# Designing a minibinder for MJ0629

The target is the UPF0111 protein MJ0629 from Methanocaldococcus jannaschii.

Target sequence: MDVITMSIFLFERDNEKSVIDNLRLLIQMSLKSIELLKDYMNSKDEKILKEIIKIEEEGDETTKNIRINLEKAFLPNMRRELSRSAELLDETLDSLKHAAMLYELLKEEFDEYLKNEIDLVLMITVDMFQHLDRVLDVIEKGGDLDPIIKEIKDKEKFIDDVYQNRIYKYLINLEVESFWEGKILCDFIDNIVNISDYIEDVADELHIIYLHTK

Starting binder sequence: MQKEQLLAFAMSLLEKAFYKLDNAIYKLGRMKDDFNRKAEEGAPVDEIIKAAEDIKDFAEKAAEDFENRLEEVLKALEKAAKE

This is the structural model for those sequences.
């Protein structure tokens, strides 16, 4: 069966396992940051904002460690895919930090409609991160990746539809006090909505790795 | 909504449109690498044709998505012109 395809996994076990473990850590940091963002939106507790910022700083360091470990890997073809995956996951933490910082600047609570739409987007985004963690499981332990990738792509498409056909149409008719209030609100929403794009892009990179190892 | 606010929304939509286009260009580059790899390794012609068809199909979808996003930018601008 597999003398020739003695898996990349076996020859690069220490470095690849460290990279996979750190990608999982970035996913867990993102999930924690989403939880904190939800709490921050309900309280504006400055301690929560500081924790979100701290998690983003820890994410930067985790991403740096992934890059260092990839310099030592035996399989340079996978280096690009894993490095981009780390960069994209780091972008999710940056987006969550920016969303929290922008929310601090907003003076009014969201009405129930917008709050419900944001909560829906965040809920689906959490589910997408959980699916991405399952993608890493399949890469390490084997299995069929295609259904998990399809679900991630379908969920990204659903979030994009919610943004384009529900949130955007609501926003274009919303009265705000100033250009800058409207801009801050749009940027807040963009930072949240764009996370699903980053997750889908990570899934695509990991899918390429999976196809090359089969 | 004030004209300036509609312009801010249009700017946000345009930024998203280009983000998606940039990602599509990146993905096309990866598909090109796959095509070239298959050709260099002497893969069956049917597989090489399929890789080229995948590039074409993805490029068409990316262009359609970009056009659709630009239509939303134009709708926001048309509302701004009426303010």
């Amino acid at each position: 069966m597999d003398v020739i395809t003695m898996s990349i996994f076996l020859f690069e076990r220490d470095n690849e396992k460290s990279v996979i473990d750190n990608l999982r850590l970035l996913i867990q940091m993102s999930l924690k940051s989403i939880e904190l963002l939800k709490d921050y939106m309900n309280s504006k507790d400055e301690k929560i904002l500081k924790e979100i910022i701290k998690i983003e700083e820890e994410g930067d360091e985790t991403t740096k460690n992934i890059r260092i470990n990839l310099e030592k890997a035996f399989l340079p073809n996978m280096r690009r895919e894993l490095s981009r995956s780390a960069e994209l996951l780091d972008e999710t933490l940056d987006s969550l930090k920016h969303a929290a910082m922008l929310y601090e600047l907003l003076k009014e609570e969201f009405d129930e409609y917008l709050k419900n739409e944001i909560d829906l987007v965040l809920m689906i985004t959490v589910d997408m991160f959980q699916h991405l963690d399952r993608v890493l499981d399949v890469i390490e332990k084997g299995g069929d990746l295609d259904p998990i990738i399809k679900e991630i792509k379908d969920k990204e498409k659903f979030i994009d539809d919610v943004y384009q056909n529900r949130i955007y149409k609501y926003l274009i008719n919303l009265e705000v006090e100033s250009f800058w209030e409207g801009k801050i609100l749009c940027d807040f929403i963009d930072n949240i909505v764009n996370i699903s794009d980053y997750i889908e892009d990570v899934a695509d990179e990991l899918h390429i790795i999976y196809l090359h190892t089969k | 909504m004030q004209k300036e606010q509609l312009l801010a929304f249009a700017m946000s939509l345009l930024e998203k449109a280009f983000y998606k286009l940039d990602n599509a260009i990146y993905k096309l580059g990866r598909m090109k690498d796959d095509f070239n790899r298959k050709a260099e390794e002497g893969a069956p012609v049917d597989e090489i044709i399929k890789a080229a068809e995948d590039i074409k199909d993805f490029a068409e979808k990316a262009a359609e998505d970009f056009e659709n996003r630009l239509e939303e930018v134009l709708k926001a601008l048309e509302k701004a012109a009426k303010e």

Nothing here is measured in a lab: the structures are computed, and each outcome is judged from the predicted interface.

1. L6I leaves predicted binding as poor as before. This mutation in the binder's first helix keeps a hydrophobic side chain but moves its branch closer to the backbone. Neither version has a reliable placement on the target, so the starting sequence remains the working design.

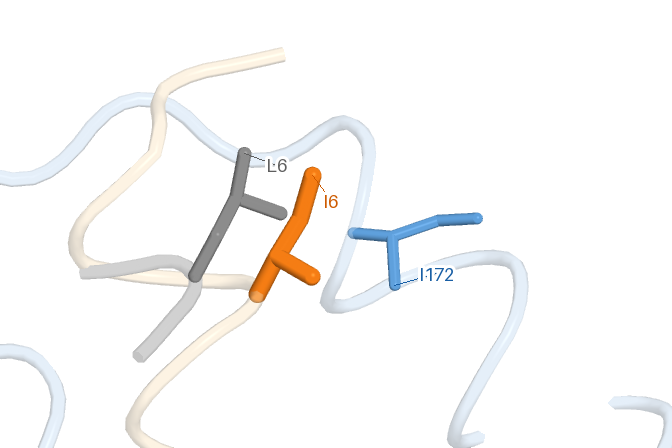
L6I near target I172, with the old side chain in gray, the new one in orange and target residues in blue. Each close-up shows one of several predicted models, with close polar atoms joined by dashes; the description keeps to bonds found in a majority of the models.

2. With Y26W+K27T, predicted binding is no better. The first helix gains a larger aromatic ring and trades a long, positive side chain for a short, neutral one. There is still no trustworthy complex to interpret, and both mutations are dropped.

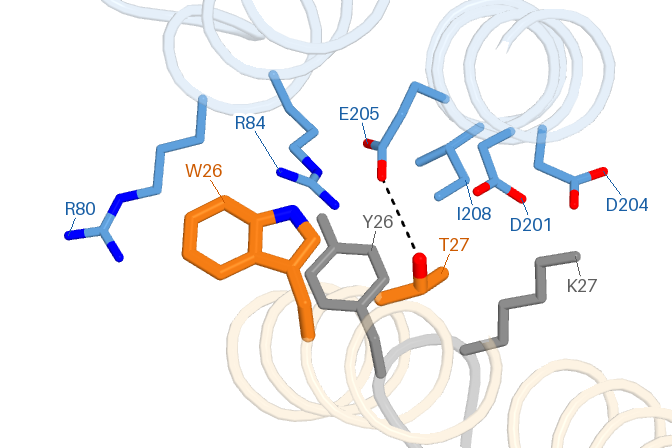
Y26W+K27T with target R80, R84, D201, D204 and E205.

3. R69H makes no difference to predicted binding. Histidine is shorter than arginine and mostly uncharged, but with either residue in the second helix the binder's position stays uncertain. R69 is retained.

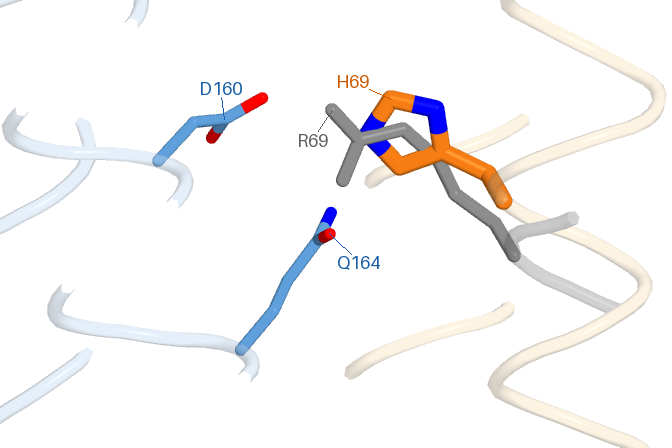
R69H beside target D160 and Q164.

4. For Q5R+K20H, predicted binding stays just as weak. The pair effectively moves a positive charge toward the start of the first helix. No dependable contacts emerge, and the working design is unchanged.

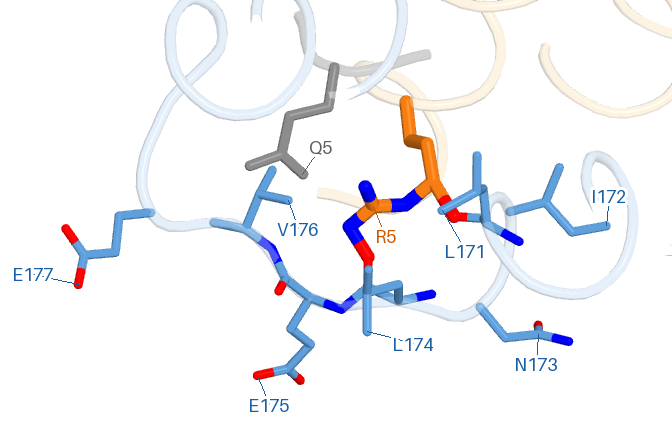
Q5R alongside target residues L171 through E177.

5. R30K gives equally poor predicted binding. It preserves a positive charge on the first helix, with an amine replacing the guanidinium group. The binder still lacks a convincing placement, so R30 stays.

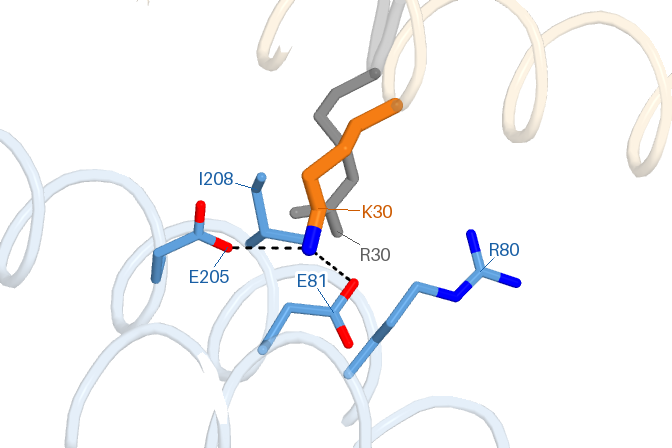
R30K with target R80, E81, E205 and I208.

6. M1S+K16R makes predicted binding far stronger, and the binder now docks confidently. At its tip, S1 forms a backbone-to-backbone hydrogen bond with target V176. On the first helix, R16 makes salt bridges to target D160 and D197, rests against Y163 and hydrogen-bonds to N194. Arginine's broad guanidinium can engage more partners than lysine's amine, which plausibly suits this acidic patch, though the two mutations' effects cannot be separated. Both enter the working design.

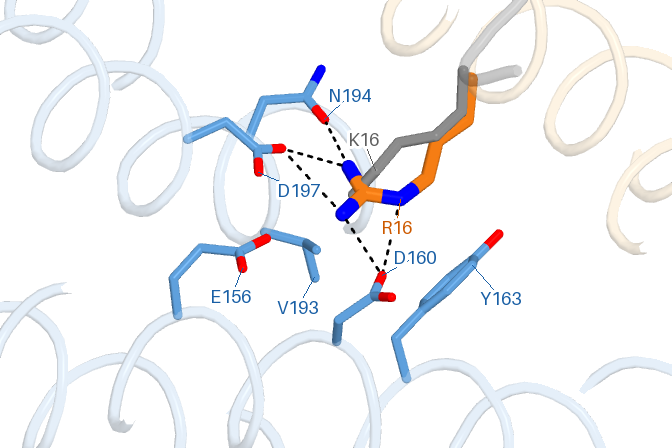
K16R among target D160, Y163, N194 and D197.

7. Predicted binding is weaker with A8F+K75F, and the placement becomes unreliable. In the working design, A8 nestles against target F179, G182 and K183, while K75 on the second helix only grazes target Y168. A phenyl ring may be too large for the space that alanine fills, but either mutation could be responsible. Neither is kept.

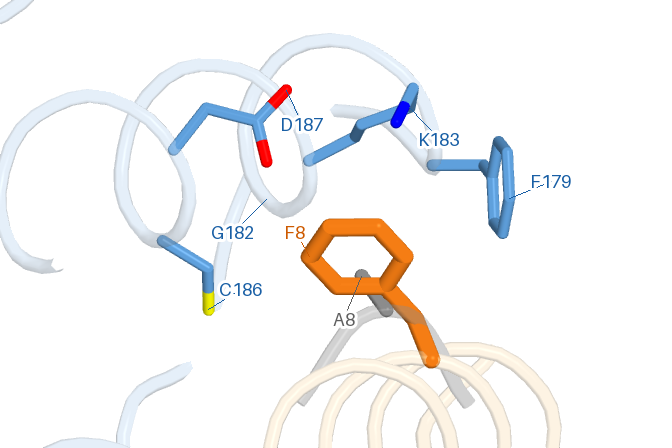
A8F with target F179, G182, K183 and C186.

8. F9I+S12R+K27N weakens predicted binding and shifts the binder. Isoleucine at position 9 still touches target Y168 and I172 but loses the ring's reach to L171 and C186. R12 replaces serine's hydrogen bond to target D190 with salt bridges to D187 and D190, at the price of sitting near positive K183. Binder N27 gives up lysine's salt bridges to target D201 and D204. The new charge pairs apparently cannot cover the losses, and the variant is set aside.

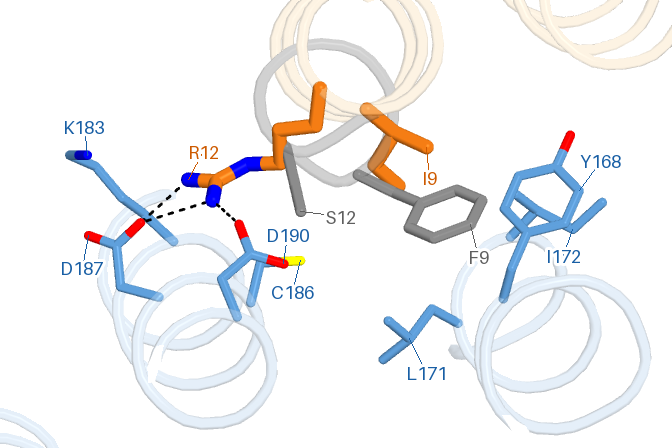
F9I+S12R with target Y168, I172, K183, D187 and D190.

9. Q5S+R16Y leaves predicted binding slightly weaker. The hydrogen bond from binder position 5 moves from the backbone of target L171 to that of L174. Y16 lies against target Y163 and D190 without arginine's salt bridges, and binder S12 loses its bond to D190. Aromatic packing and a new salt bridge from binder E15 to target K183 may soften the loss. The working design keeps Q5 and R16.

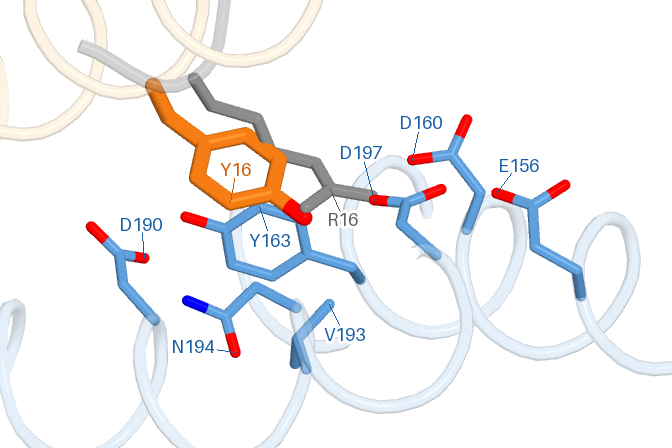
R16Y among target D160, Y163, D190 and D197.

10. With Q2S+Y26W+E72V, predicted binding is a little weaker. Binder position 2 swaps its hydrogen bond with the backbone of target I172 for a backbone bond to E175. W26 still lies against target R84 and E205, and V72 against target Y168, but the hydrogen bonds to E205 and Y168 disappear. Those polar links may be worth more than packing alone. None of the three is adopted.

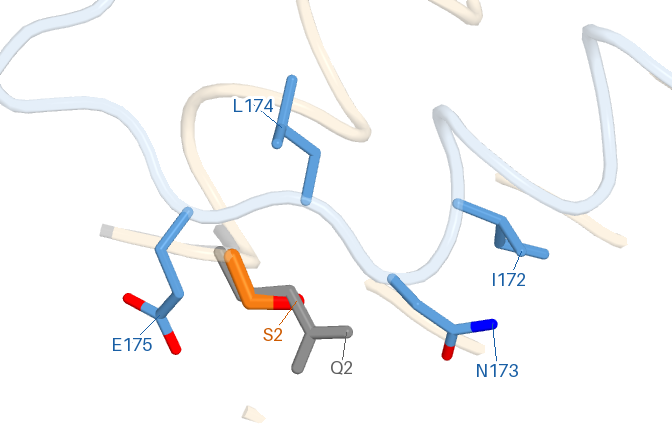
Q2S beside target I172, N173, L174 and E175.

11. Q2N+S12K+R16E results in far weaker predicted binding, with no credible docking left. Glutamate puts a negative charge where binder R16 pairs with target D160 and D197, so repulsion is a likely contributor. The other mutations alter residues that hydrogen-bond to target I172 and D190 and may share the blame. All are discarded.

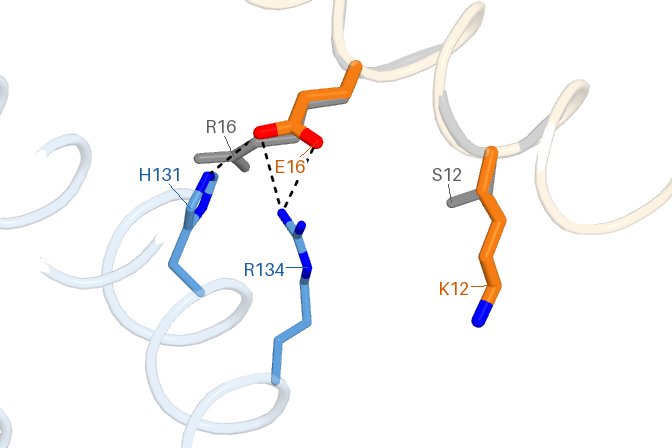
S12K+R16E with target H131 and R134, the old binder overlaid on the new pose.

12. Predicted binding weakens with L6V+R30D+K79Y, and the binder docks differently. In the working design, L6 touches target I172, R30 pairs with target E81 and E205, and K79 hydrogen-bonds to target N173. Now V6 and Y79 both meet target W180, while D30 sits near the like charge of target E71. The charge reversal could help dislodge the original arrangement, though it is not tested alone. The working design stands.

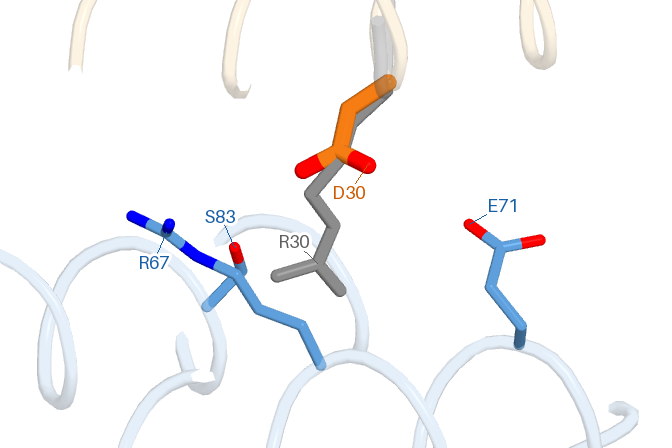
R30D with target R67, E71 and S83, the old binder overlaid on the new pose.

13. S1H gives weaker predicted binding. Histidine leans on target loop residues V176 and E177, but the backbone hydrogen bond to V176 is gone, as is the bond from binder Q5 to target L171. A small first residue seems to let this end of the binder settle against the loop, so S1 stays.

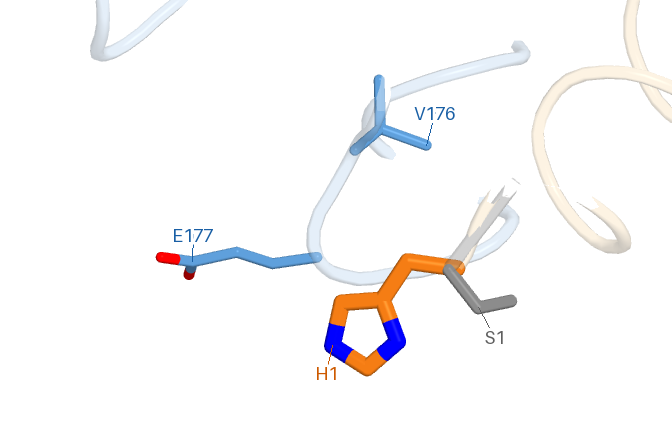
S1H next to target V176 and E177.

14. With Y19F, predicted binding is far stronger. The ring, midway along the first helix, keeps its contacts with target D197 and Y198 and adds N194. Binder K27 also gains a salt bridge to target E200. Only a hydroxyl is removed, so one reading is that it is costly to bury here without a hydrogen-bond partner, although the modest contact changes do not fully explain so large a gain. F19 joins the working design.

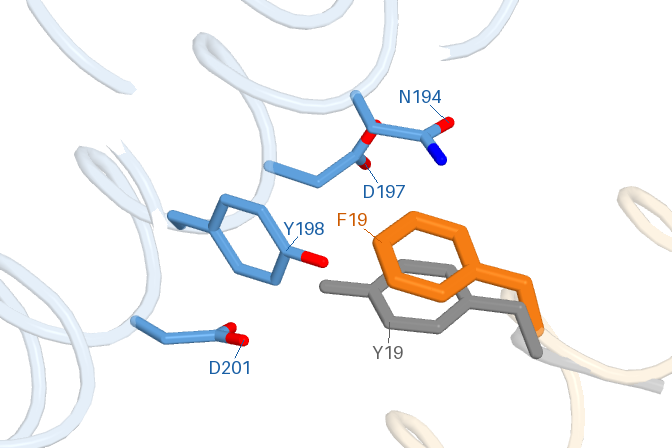
Y19F with target N194, D197, Y198 and D201.

15. S12H+R69Y makes predicted binding much weaker. H12 presses against target Y163, C186 and D190, hydrogen-bonding to Y163 where serine bonds to D190. On the second helix, Y69 exchanges a salt bridge with target D160 for a hydrogen bond to Q164. Crowding at position 12, the missing charge pair or both could account for the drop, and neither mutation is retained.

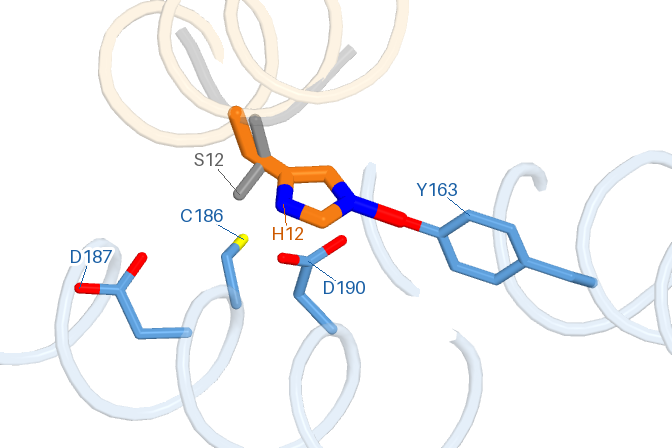
S12H among target Y163, C186, D187 and D190.

16. For E4Q+Q5F, predicted binding is probably weaker. Binder Q4 touches target S178 and F179 just as glutamate does. F5 spreads across target L171, L174, V176, G182 and C186, but its ring cannot reproduce glutamine's hydrogen bond to the L171 backbone. Wider hydrophobic contact may not make up for that bond. The pair is left out.

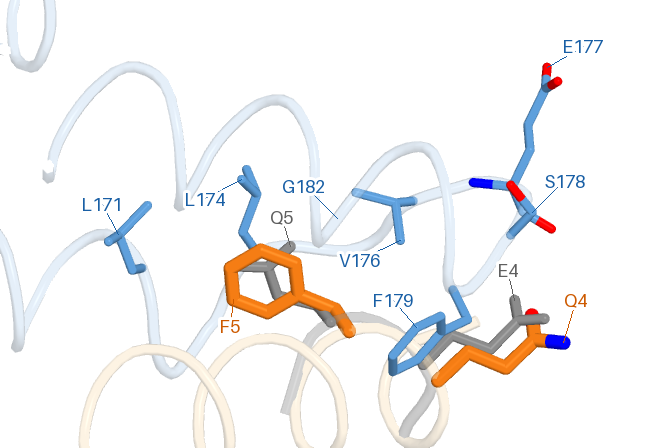
E4Q+Q5F with target L171, L174, V176, S178 and F179.

17. E4A leaves predicted binding about the same. Glutamate rests on target S178 and F179, whereas alanine only brushes them and V176. Binder K27 also loses salt bridges to target E200 and D204, suggesting that neither these nor the long side chain at position 4 is critical. With no clear gain, E4 remains.

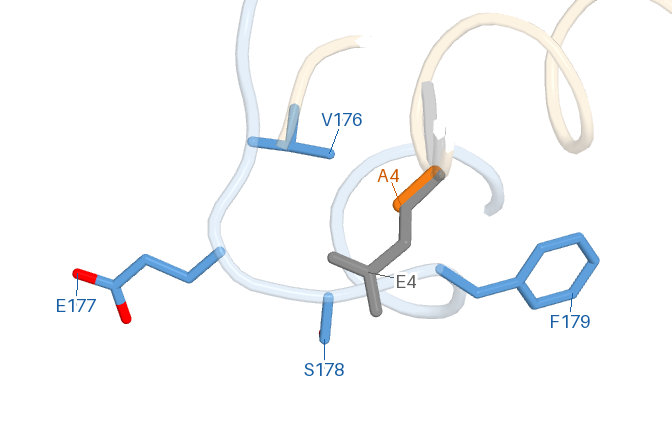
E4A beside target V176, E177, S178 and F179.

18. Predicted binding is stronger with N23R+D33E+A76V. All three original residues make little or no steady contact. On the first helix, R23 now stretches along target D197 and Y198 and forms a salt bridge with D201, despite positive R84 nearby. Binder E33, one carbon longer than aspartate, pairs with target R80, and V76 on the second helix meets target Y168. Extra reach plausibly helps, though no single mutation can take the credit. All three are carried forward.

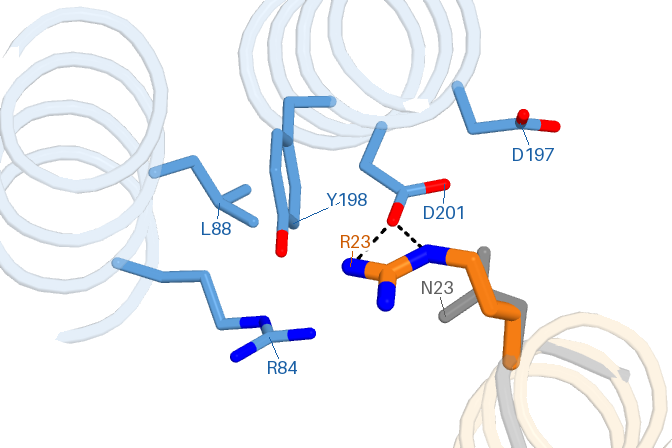
N23R with target R84, L88, D197, Y198 and D201.

The best design overall is M1S+K16R+Y19F+N23R+D33E+A76V, with a confidently modelled interface and far stronger predicted binding than the start.

Final binder sequence: SQKEQLLAFAMSLLERAFFKLDRAIYKLGRMKEDFNRKAEEGAPVDEIIKAAEDIKDFAEKAAEDFENRLEEVLKVLEKAAKE

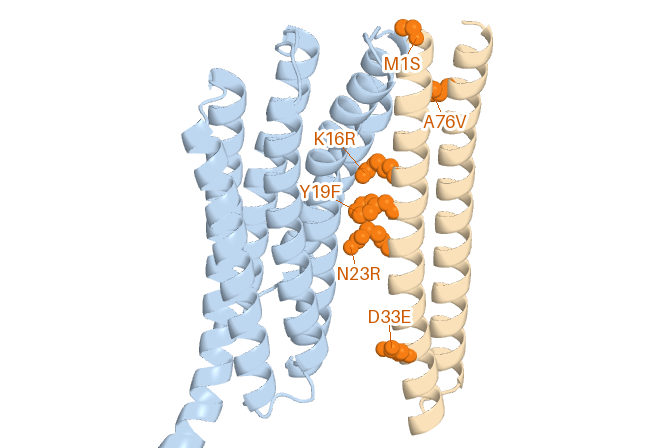
The final complex, with the target in pale blue, the binder in pale orange and side chains that differ from the start as orange spheres.

The predictions favor a binder whose first helix carries most of the interface. At its start, they prefer a small residue at position 1 and glutamines at 2 and 5, hydrogen-bonding to the target backbone at V176, I172 and L171 respectively. Next come a compact A8 against target G182, an aromatic F9 across target Y168 and L171, and a small, polar S12 beside target D190.

Farther along, the target is largely acidic, and the favored design answers with arginine at 16, 23 and 30 and lysine at 20 and 27, switching to glutamate at 33 to meet target R80. The clearest single preference is phenylalanine over tyrosine at binder position 19. The second helix adds R69 against target D160, with E72 and V76 against target Y168.

The predictions argue against negative charge at binder positions 16 and 30, bulk at 1, 8 and 12, and trading hydrogen bonds for packing alone. Apart from position 1, these cautions rest on variants with several mutations, so they are likely preferences and not isolated effects.